# Side-chain requirements of a minibinder against a FluMu N-terminal domain protein

A binder at this site has to cover a largely nonpolar surface that runs from exposed strands onto neighboring helices. Valine, proline, leucine and isoleucine supply much of that surface, and their side chains offer no hydrogen bonds or charges to guide a partner into place. The target is the Mu-like prophage FluMu N-terminal domain-containing protein from Eubacteriales, possibly a single domain of it, and the binder is a 64-residue minibinder with three helices.

Target sequence: MYIALRPVRIAGHDYRINDEIPDDCVTSHRLEATGFIKRIPSKAVSVPILGSDGSVSTVDLEPEDVKAALVFLQQTPANAAKSVPAITSQPLLDYLKLIDGRKAVQEAFNAPANGGGEDARSTK

Starting binder sequence: QPSSPFYRFFRQFDKFFGAEDGKSFRELFENFAKSAIDALSEVLPPPEYERFVAALQRELRRFA

Structure prediction before any mutation:
């Protein structure tokens, strides 16, 4: 992704200073070289994960979601568990559910689905 | 500091050392390190960013 450093027209679209420009609109290196646009490192961070089947793969997290994961893992289990309902990023929720083995956290991730019942199989 | 604030985040990777595909993990972790160093410079306050990069570089040496 690029950001406009000066007013610029690209592919029939006008961009103001600080407007975001899609990568596919930029077909020439000259606009960056002359200081009209700048490439910004806003792409997702590919974080290694170990799947339940033992496979090694990655998950893509936005930089803010990586920051949020770092903060979450610094909290006590009780405080981290309390923050779970406030997390709106599904990629972040999926990542934390996978990697954070702390009991209170796992219970928080599972609580809405179970309704608090102790029966592993039940209708609501 | 007596313990790294990022300790728990980095210890999740300890289980990968026993995985069958450890070579793939090393490559993926190196790519993660490059992207994280770049991307997190804009979201972490500078003192916290420096601590993260130092911790990350220590973890990278474990794979050398």
């Amino acid at each position: 992704m690029y950001i406009a450093l000066r007013p610029v027209r690209i592919a029939g679209h006008d961009y103001r200073i600080n407007d975001e420009i899609p990568d596919d609109c930029v077909t020439s290196h000259r606009l960056e070289a002359t200081g009209f646009i700048k490439r910004i490192p806003s792409k997702a961070v590919s974080v290694p994960i170990l799947g339940s089947d033992g496979s090694v793969s990655t998950v893509d997290l936005e930089p803010e979601d990586v920051k949020a994961a770092l903060v979450f893992l610094q909290q006590t289990p009780a405080n981290a568990a309390k923050s779970v309902p406030a997390i709106t990023s599904q990629p972040l929720l999926d990542y934390l559910k996978l990697i954070d083995g702390r009991k209170a956290v796992q219970e928080a991730f599972n609580a809405p689905a179970n309704g608090g019942g102790e029966d592993a199989r039940s209708t609501k | 500091q007596p313990s790294s604030p990022f300790y728990r985040f980095f210890r999740q990777f300890d289980k990968f050392f026993g995985a069958e595909d450890g070579k793939s993990f090393r490559e993926l972790f190196e790519n993660f390190a490059k992207s994280a160093i770049d991307a997190l410079s804009e979201v972490l306050p500078p003192p916290e960013y420096e601590r993260f990069v130092a911790a990350l570089q220590r973890e990278l040496r474990r794979f050398a």

All structures here are computed, and the effect of each replacement is inferred from the modelled interface, not measured. Each design is compared with its parent, the best design up to that point.

## Contacts across the three binder helices

The first design combines P5T and F9L. In the parent, binder Pro5 lies in a loop against target Gln74, while Phe9, in helix 1, touches target Leu70, Leu73 and Tyr95. The pair is predicted to impair binding severely. No reliable binding geometry emerges, so the new side chains cannot be assigned contacts. A smaller residue at position 9 may leave nonpolar surface uncovered, and losing the proline may loosen the loop, but this design cannot separate the two effects.

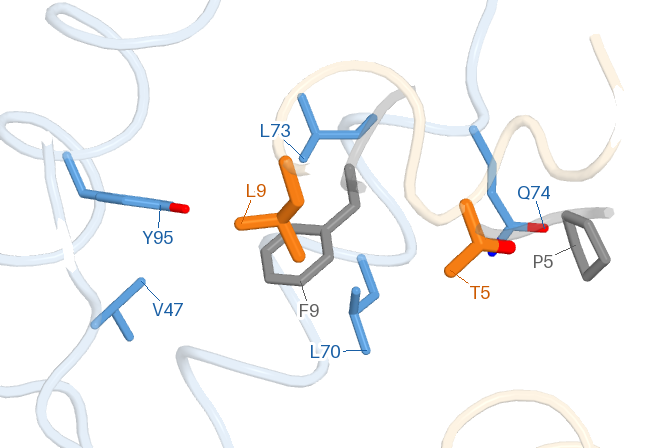
P5T and F9L near target Val47, Leu70, Leu73, Gln74 and Tyr95, with old side chains in gray, new ones in orange and target residues in blue. Here and below, any dashes link polar atoms that lie close in one sampled model; the text counts only contacts that most of the models share.

S24V replaces a serine in binder helix 2 that has no persistent contact with the target. The predicted effect is neutral, and the parent is retained. Valine makes no lasting contact either, which suggests that the added nonpolar surface finds nothing on the target to cover.

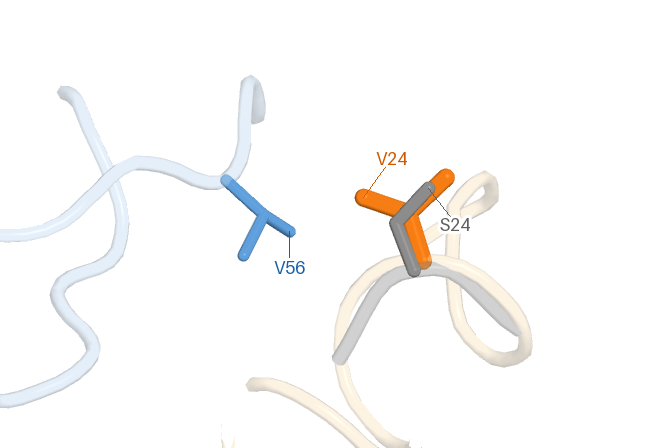
S24V, shown with target Val56.

F52E puts a carboxylate in binder helix 3, where Phe52 rests against target Leu70. This design is expected to be a much weaker binder and is set aside. Its position on the target becomes uncertain. Glutamate lacks the broad nonpolar ring of phenylalanine, and its charge would probably be costly to bury beside a leucine.

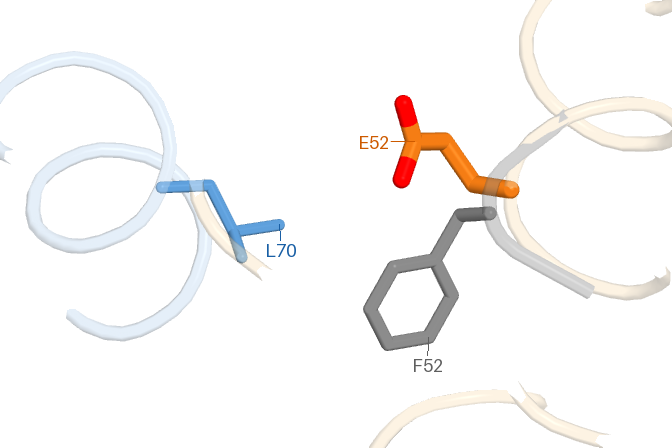
F52E laid onto the parent's pose, beside target Leu70.

F16L alters a helix 1 residue of the binder that touches Pro48, Ile49, Leu50 and Val56 on the target's strands. The replacement is predicted to improve binding, and this design becomes the parent. Leu16 keeps the same partners. Elsewhere, binder Phe13 gains a contact with target Val47, and binder Lys15 loses its contact with target Leu50. The smaller, more flexible side chain may let helix 1 settle more closely against the strands while still covering them.

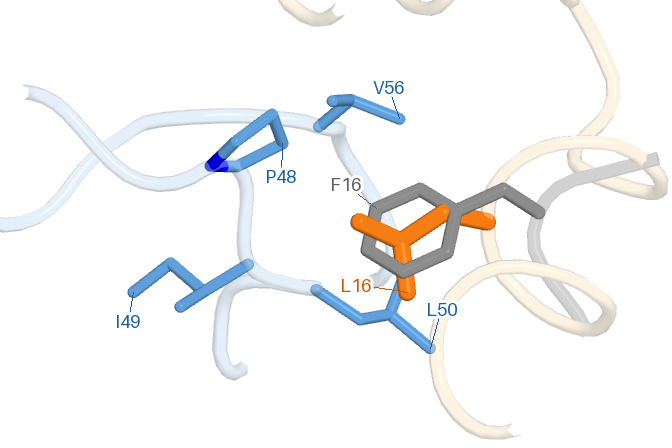
F16L among target Pro48, Ile49, Leu50 and Val56.

## The target's helical surface

F52I exchanges the binder ring that meets target Leu70 for a branched aliphatic side chain. The design underperforms in silico by a wide margin. Ile52 still reaches Leu70, but binder Leu40 loses its contact with target Pro63. Since both isoleucine and glutamate fare badly, nonpolar character alone appears insufficient here. The size and shape of the ring may help hold binder helices 2 and 3 in the arrangement that fits the target.

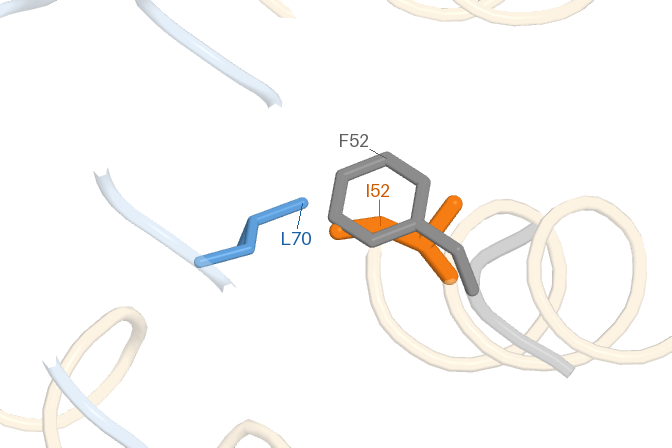
F52I next to target Leu70.

F9I replaces the binder phenylalanine that spans target Leu70, Leu73 and Tyr95, leaving Pro5 in place. The predicted effect is strongly negative, and the complex has no well-defined arrangement. Isoleucine is shorter than phenylalanine and branches close to the backbone, so it probably cannot bridge the same target side chains.

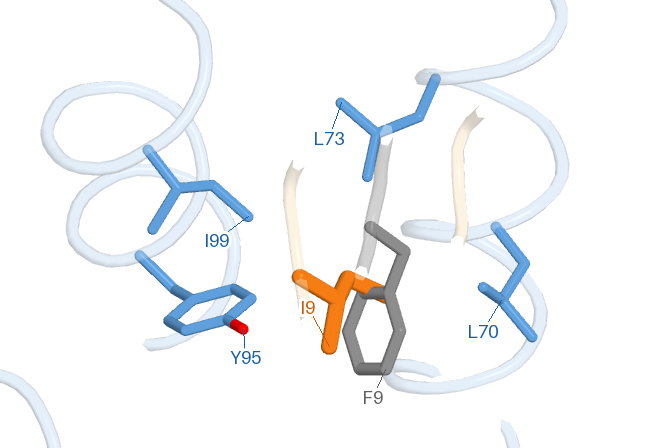
F9I with target Leu70, Leu73, Tyr95 and Ile99.

In L40V, a side chain in binder helix 2 is shortened by one carbon. The original leucine contacts target Pro63 and Val66. This change is predicted to impair binding greatly. Val40 only grazes Val66, the binder shifts on the target, and binder Leu44 loses its contact with target Lys67. The reach of leucine seems necessary to seat this end of the helix, and valine's lower helix propensity may add to the cost.

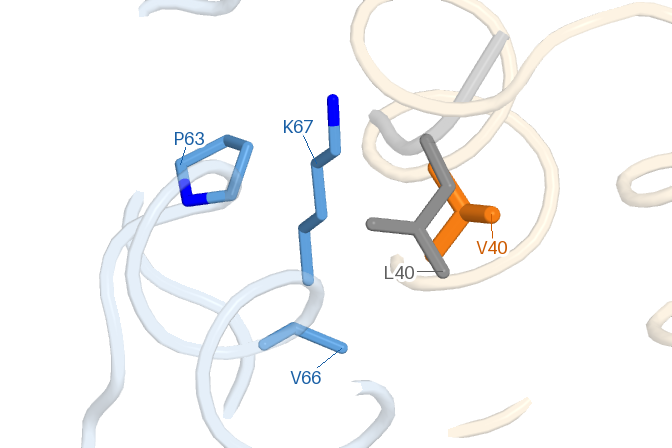
L40V near target Pro63, Val66 and Lys67.

The next design carries F9L alone, again replacing the binder ring that touches target Leu70, Leu73 and Tyr95. It is expected to bind far more weakly than the parent. Leu9 retains only Tyr95, and the disturbance spreads: binder Gln12 loses its hydrogen bond to that tyrosine, while binder Phe13 and Leu28 lose target Val47 and Val56, respectively.

Neither leucine nor isoleucine substitutes for Phe9, which points to a need for the ring's larger, flatter surface. F9L could also account for the result of the first design, although the parent differs, and the effect of P5T remains unknown.

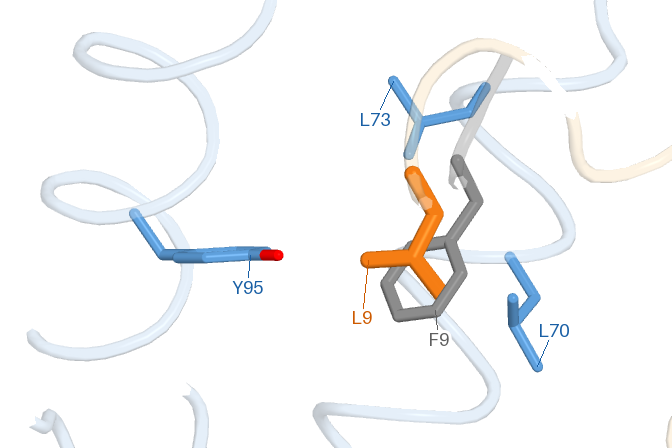
F9L facing target Leu70, Leu73 and Tyr95.

## The binder's ends, its loops and the contact with target Tyr95

Q1S and D21N are introduced together, one at the binder's N terminus and the other in the loop after helix 1. Neither original residue contacts the target consistently. The design outperforms its parent in silico, and both replacements are carried forward. Ser1 and Asn21 also lack regular target contacts, so the interface offers no direct explanation. Removing a negative charge or changing the loop's preferred shape could matter, but the gain cannot be assigned to either replacement.

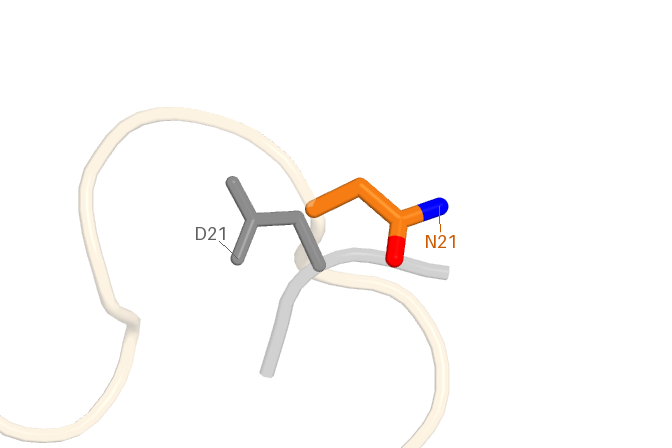
D21N, with no target residue near enough to be drawn.

Q12A trims a glutamine in binder helix 1 that forms a hydrogen bond with target Tyr95 and touches target Ile99. Predicted binding is essentially unchanged, and Gln12 stays in the parent. Ala12 keeps the Ile99 contact but cannot form the hydrogen bond. That bond apparently contributes little on balance, perhaps because water satisfies the same groups about as well, or because alanine's preference for helices offsets the loss.

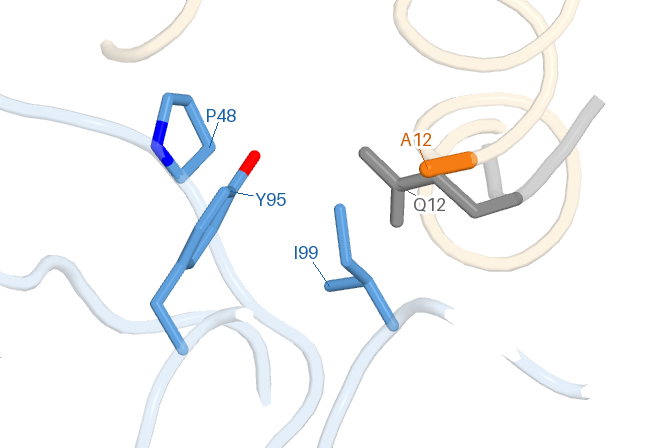
Q12A with target Pro48, Tyr95 and Ile99.

F63Y adds a hydroxyl group near the C terminus of binder helix 3, at a position with no sustained target contact. The predicted effect is positive, making this design the new parent. Tyr63 likewise makes no persistent contact, but binder Glu20 gains a hydrogen bond to the backbone of target Val56. Any benefit is probably indirect, through a small adjustment of the binder's fold, and the contacts do not show how the hydroxyl would cause it.

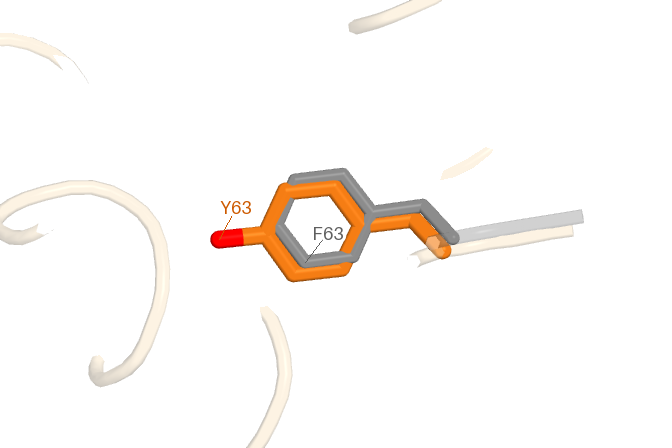
F63Y, with no target residue within drawing range.

## Target Leu70 and the strand surface

F52R places a long, positively charged side chain where binder Phe52 meets target Leu70. The result is expected to be a far weaker binder, and the complex cannot be modelled with confidence. Position 52 has now fared poorly with a negative charge, a positive charge and a smaller nonpolar group. The simplest inference is that it needs a bulky nonpolar ring, possibly as much for the binder's own core as for the target.

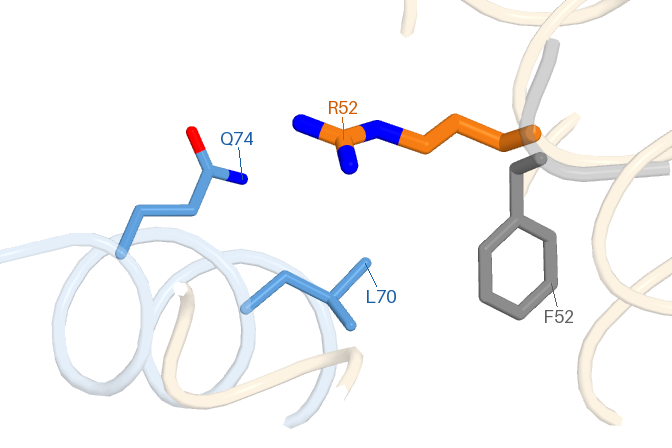
F52R superimposed on the parent's pose, with target Leu70 and Gln74.

L28A removes most of a side chain in binder helix 2 that lies across target Pro48, Val56, Ser57 and Thr58. The design performs about as well as the parent in silico and is not carried forward. Ala28 touches only Pro48, and binder Glu20 loses both its hydrogen bond and its packing with target Val56. These interactions may be exposed enough to add little. Their loss at no clear cost also argues against crediting the Glu20 hydrogen bond for the gain from F63Y.

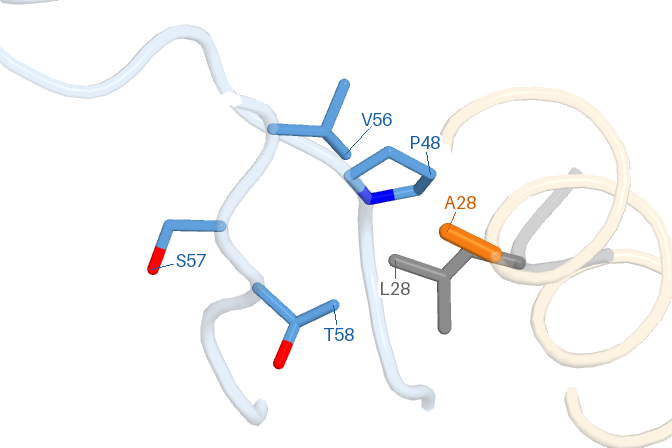
L28A beside target Pro48, Val56, Ser57 and Thr58.

One turn along the same helix, F32S replaces a binder ring that lies along target Val45, Ser46, Val47 and Pro48. The predicted effect is large and negative. The binder no longer has a dependable placement, probably because the small, polar serine leaves this stretch of strand uncovered.

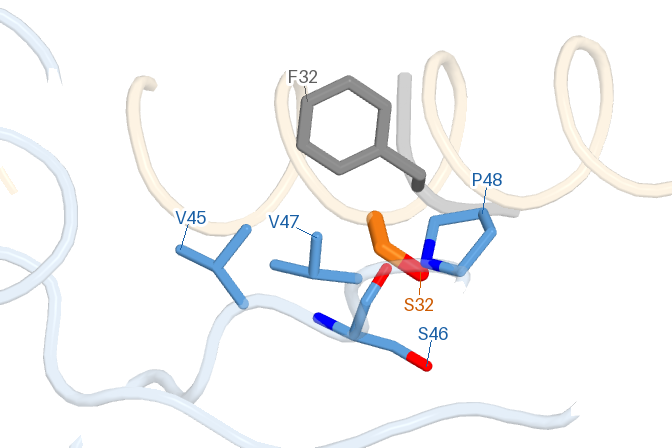
F32S overlaid on the parent's pose, along target Val45, Ser46, Val47 and Pro48.

F13Q substitutes an amide for the ring in binder helix 1 that contacts target Val47 and Pro48. This replacement is predicted to impair binding sharply, and no trustworthy model of the complex results. Glutamine has reasonable length, but its polar end is a poor match for valine and proline, and burying it would likely leave hydrogen-bonding groups unsatisfied.

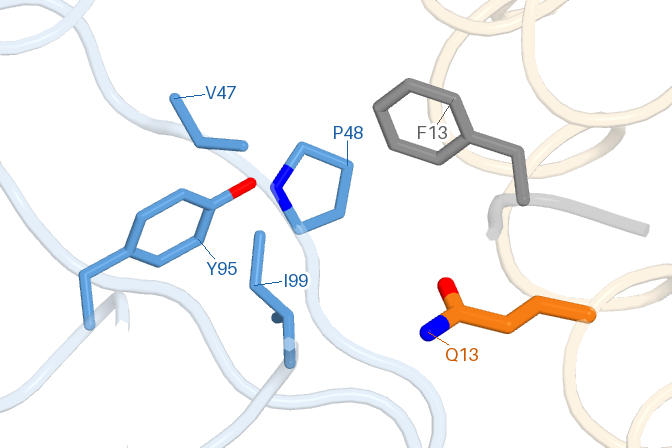
F13Q near target Val47, Pro48, Tyr95 and Ile99.

F32V puts a small nonpolar residue in place of the binder phenylalanine covering target Val45 through Pro48. The design underperforms heavily in silico, and its binding geometry is unresolved. Valine fares badly just as serine does, so polarity alone does not explain the sensitivity of this position. A side chain broad enough to extend along the strand appears to be needed.

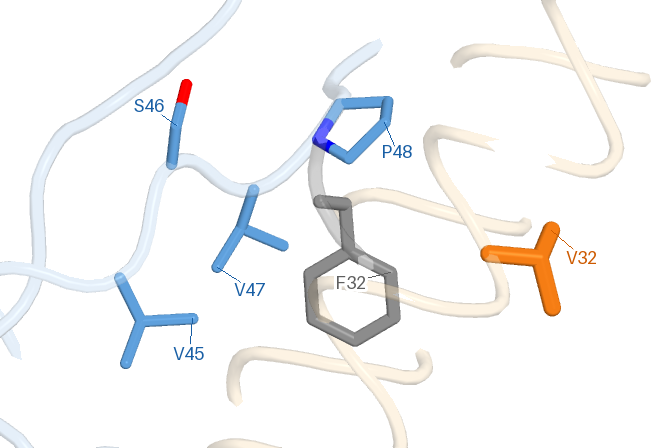
F32V placed on the parent's pose, along target Val45, Ser46, Val47 and Pro48.

## What the predictions favor at this site

The best design overall carries Q1S, F16L, D21N and F63Y. Its interface is modelled with confidence, and it is expected to be a much stronger binder than the starting sequence.

Final binder sequence: SPSSPFYRFFRQFDKLFGAENGKSFRELFENFAKSAIDALSEVLPPPEYERFVAALQRELRRYA

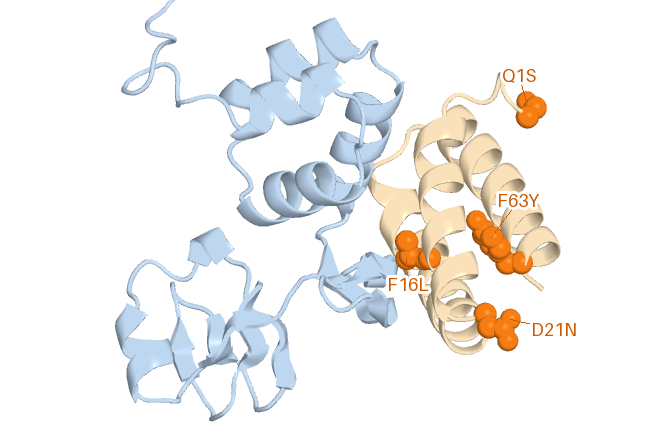
The final complex, with the target in pale blue, the binder in pale orange and the side chains that differ from the start as orange spheres.

The predictions favor large nonpolar side chains on both parts of the site. On the target's helices, binder Phe9 covers Leu70, Leu73 and Tyr95, Phe52 meets Leu70, and Leu40 reaches Pro63 and Val66. On the target's strands, binder Phe13 and Phe32 cover the stretch from Val45 to Pro48. Larger is not always better, since leucine is preferred to phenylalanine at binder position 16, against target Pro48, Ile49, Leu50 and Val56.

Binder positions 12, 24 and 28 tolerate the replacements tried, so the Gln12 hydrogen bond and the broad Leu28 contact each appear dispensable. Changes away from the interface can improve predicted binding, although their mechanism is unclear. The replacements to avoid, according to the predictions, are smaller aliphatic residues at binder positions 9, 32, 40 and 52, polar residues at 13 and 32, and either charge at 52.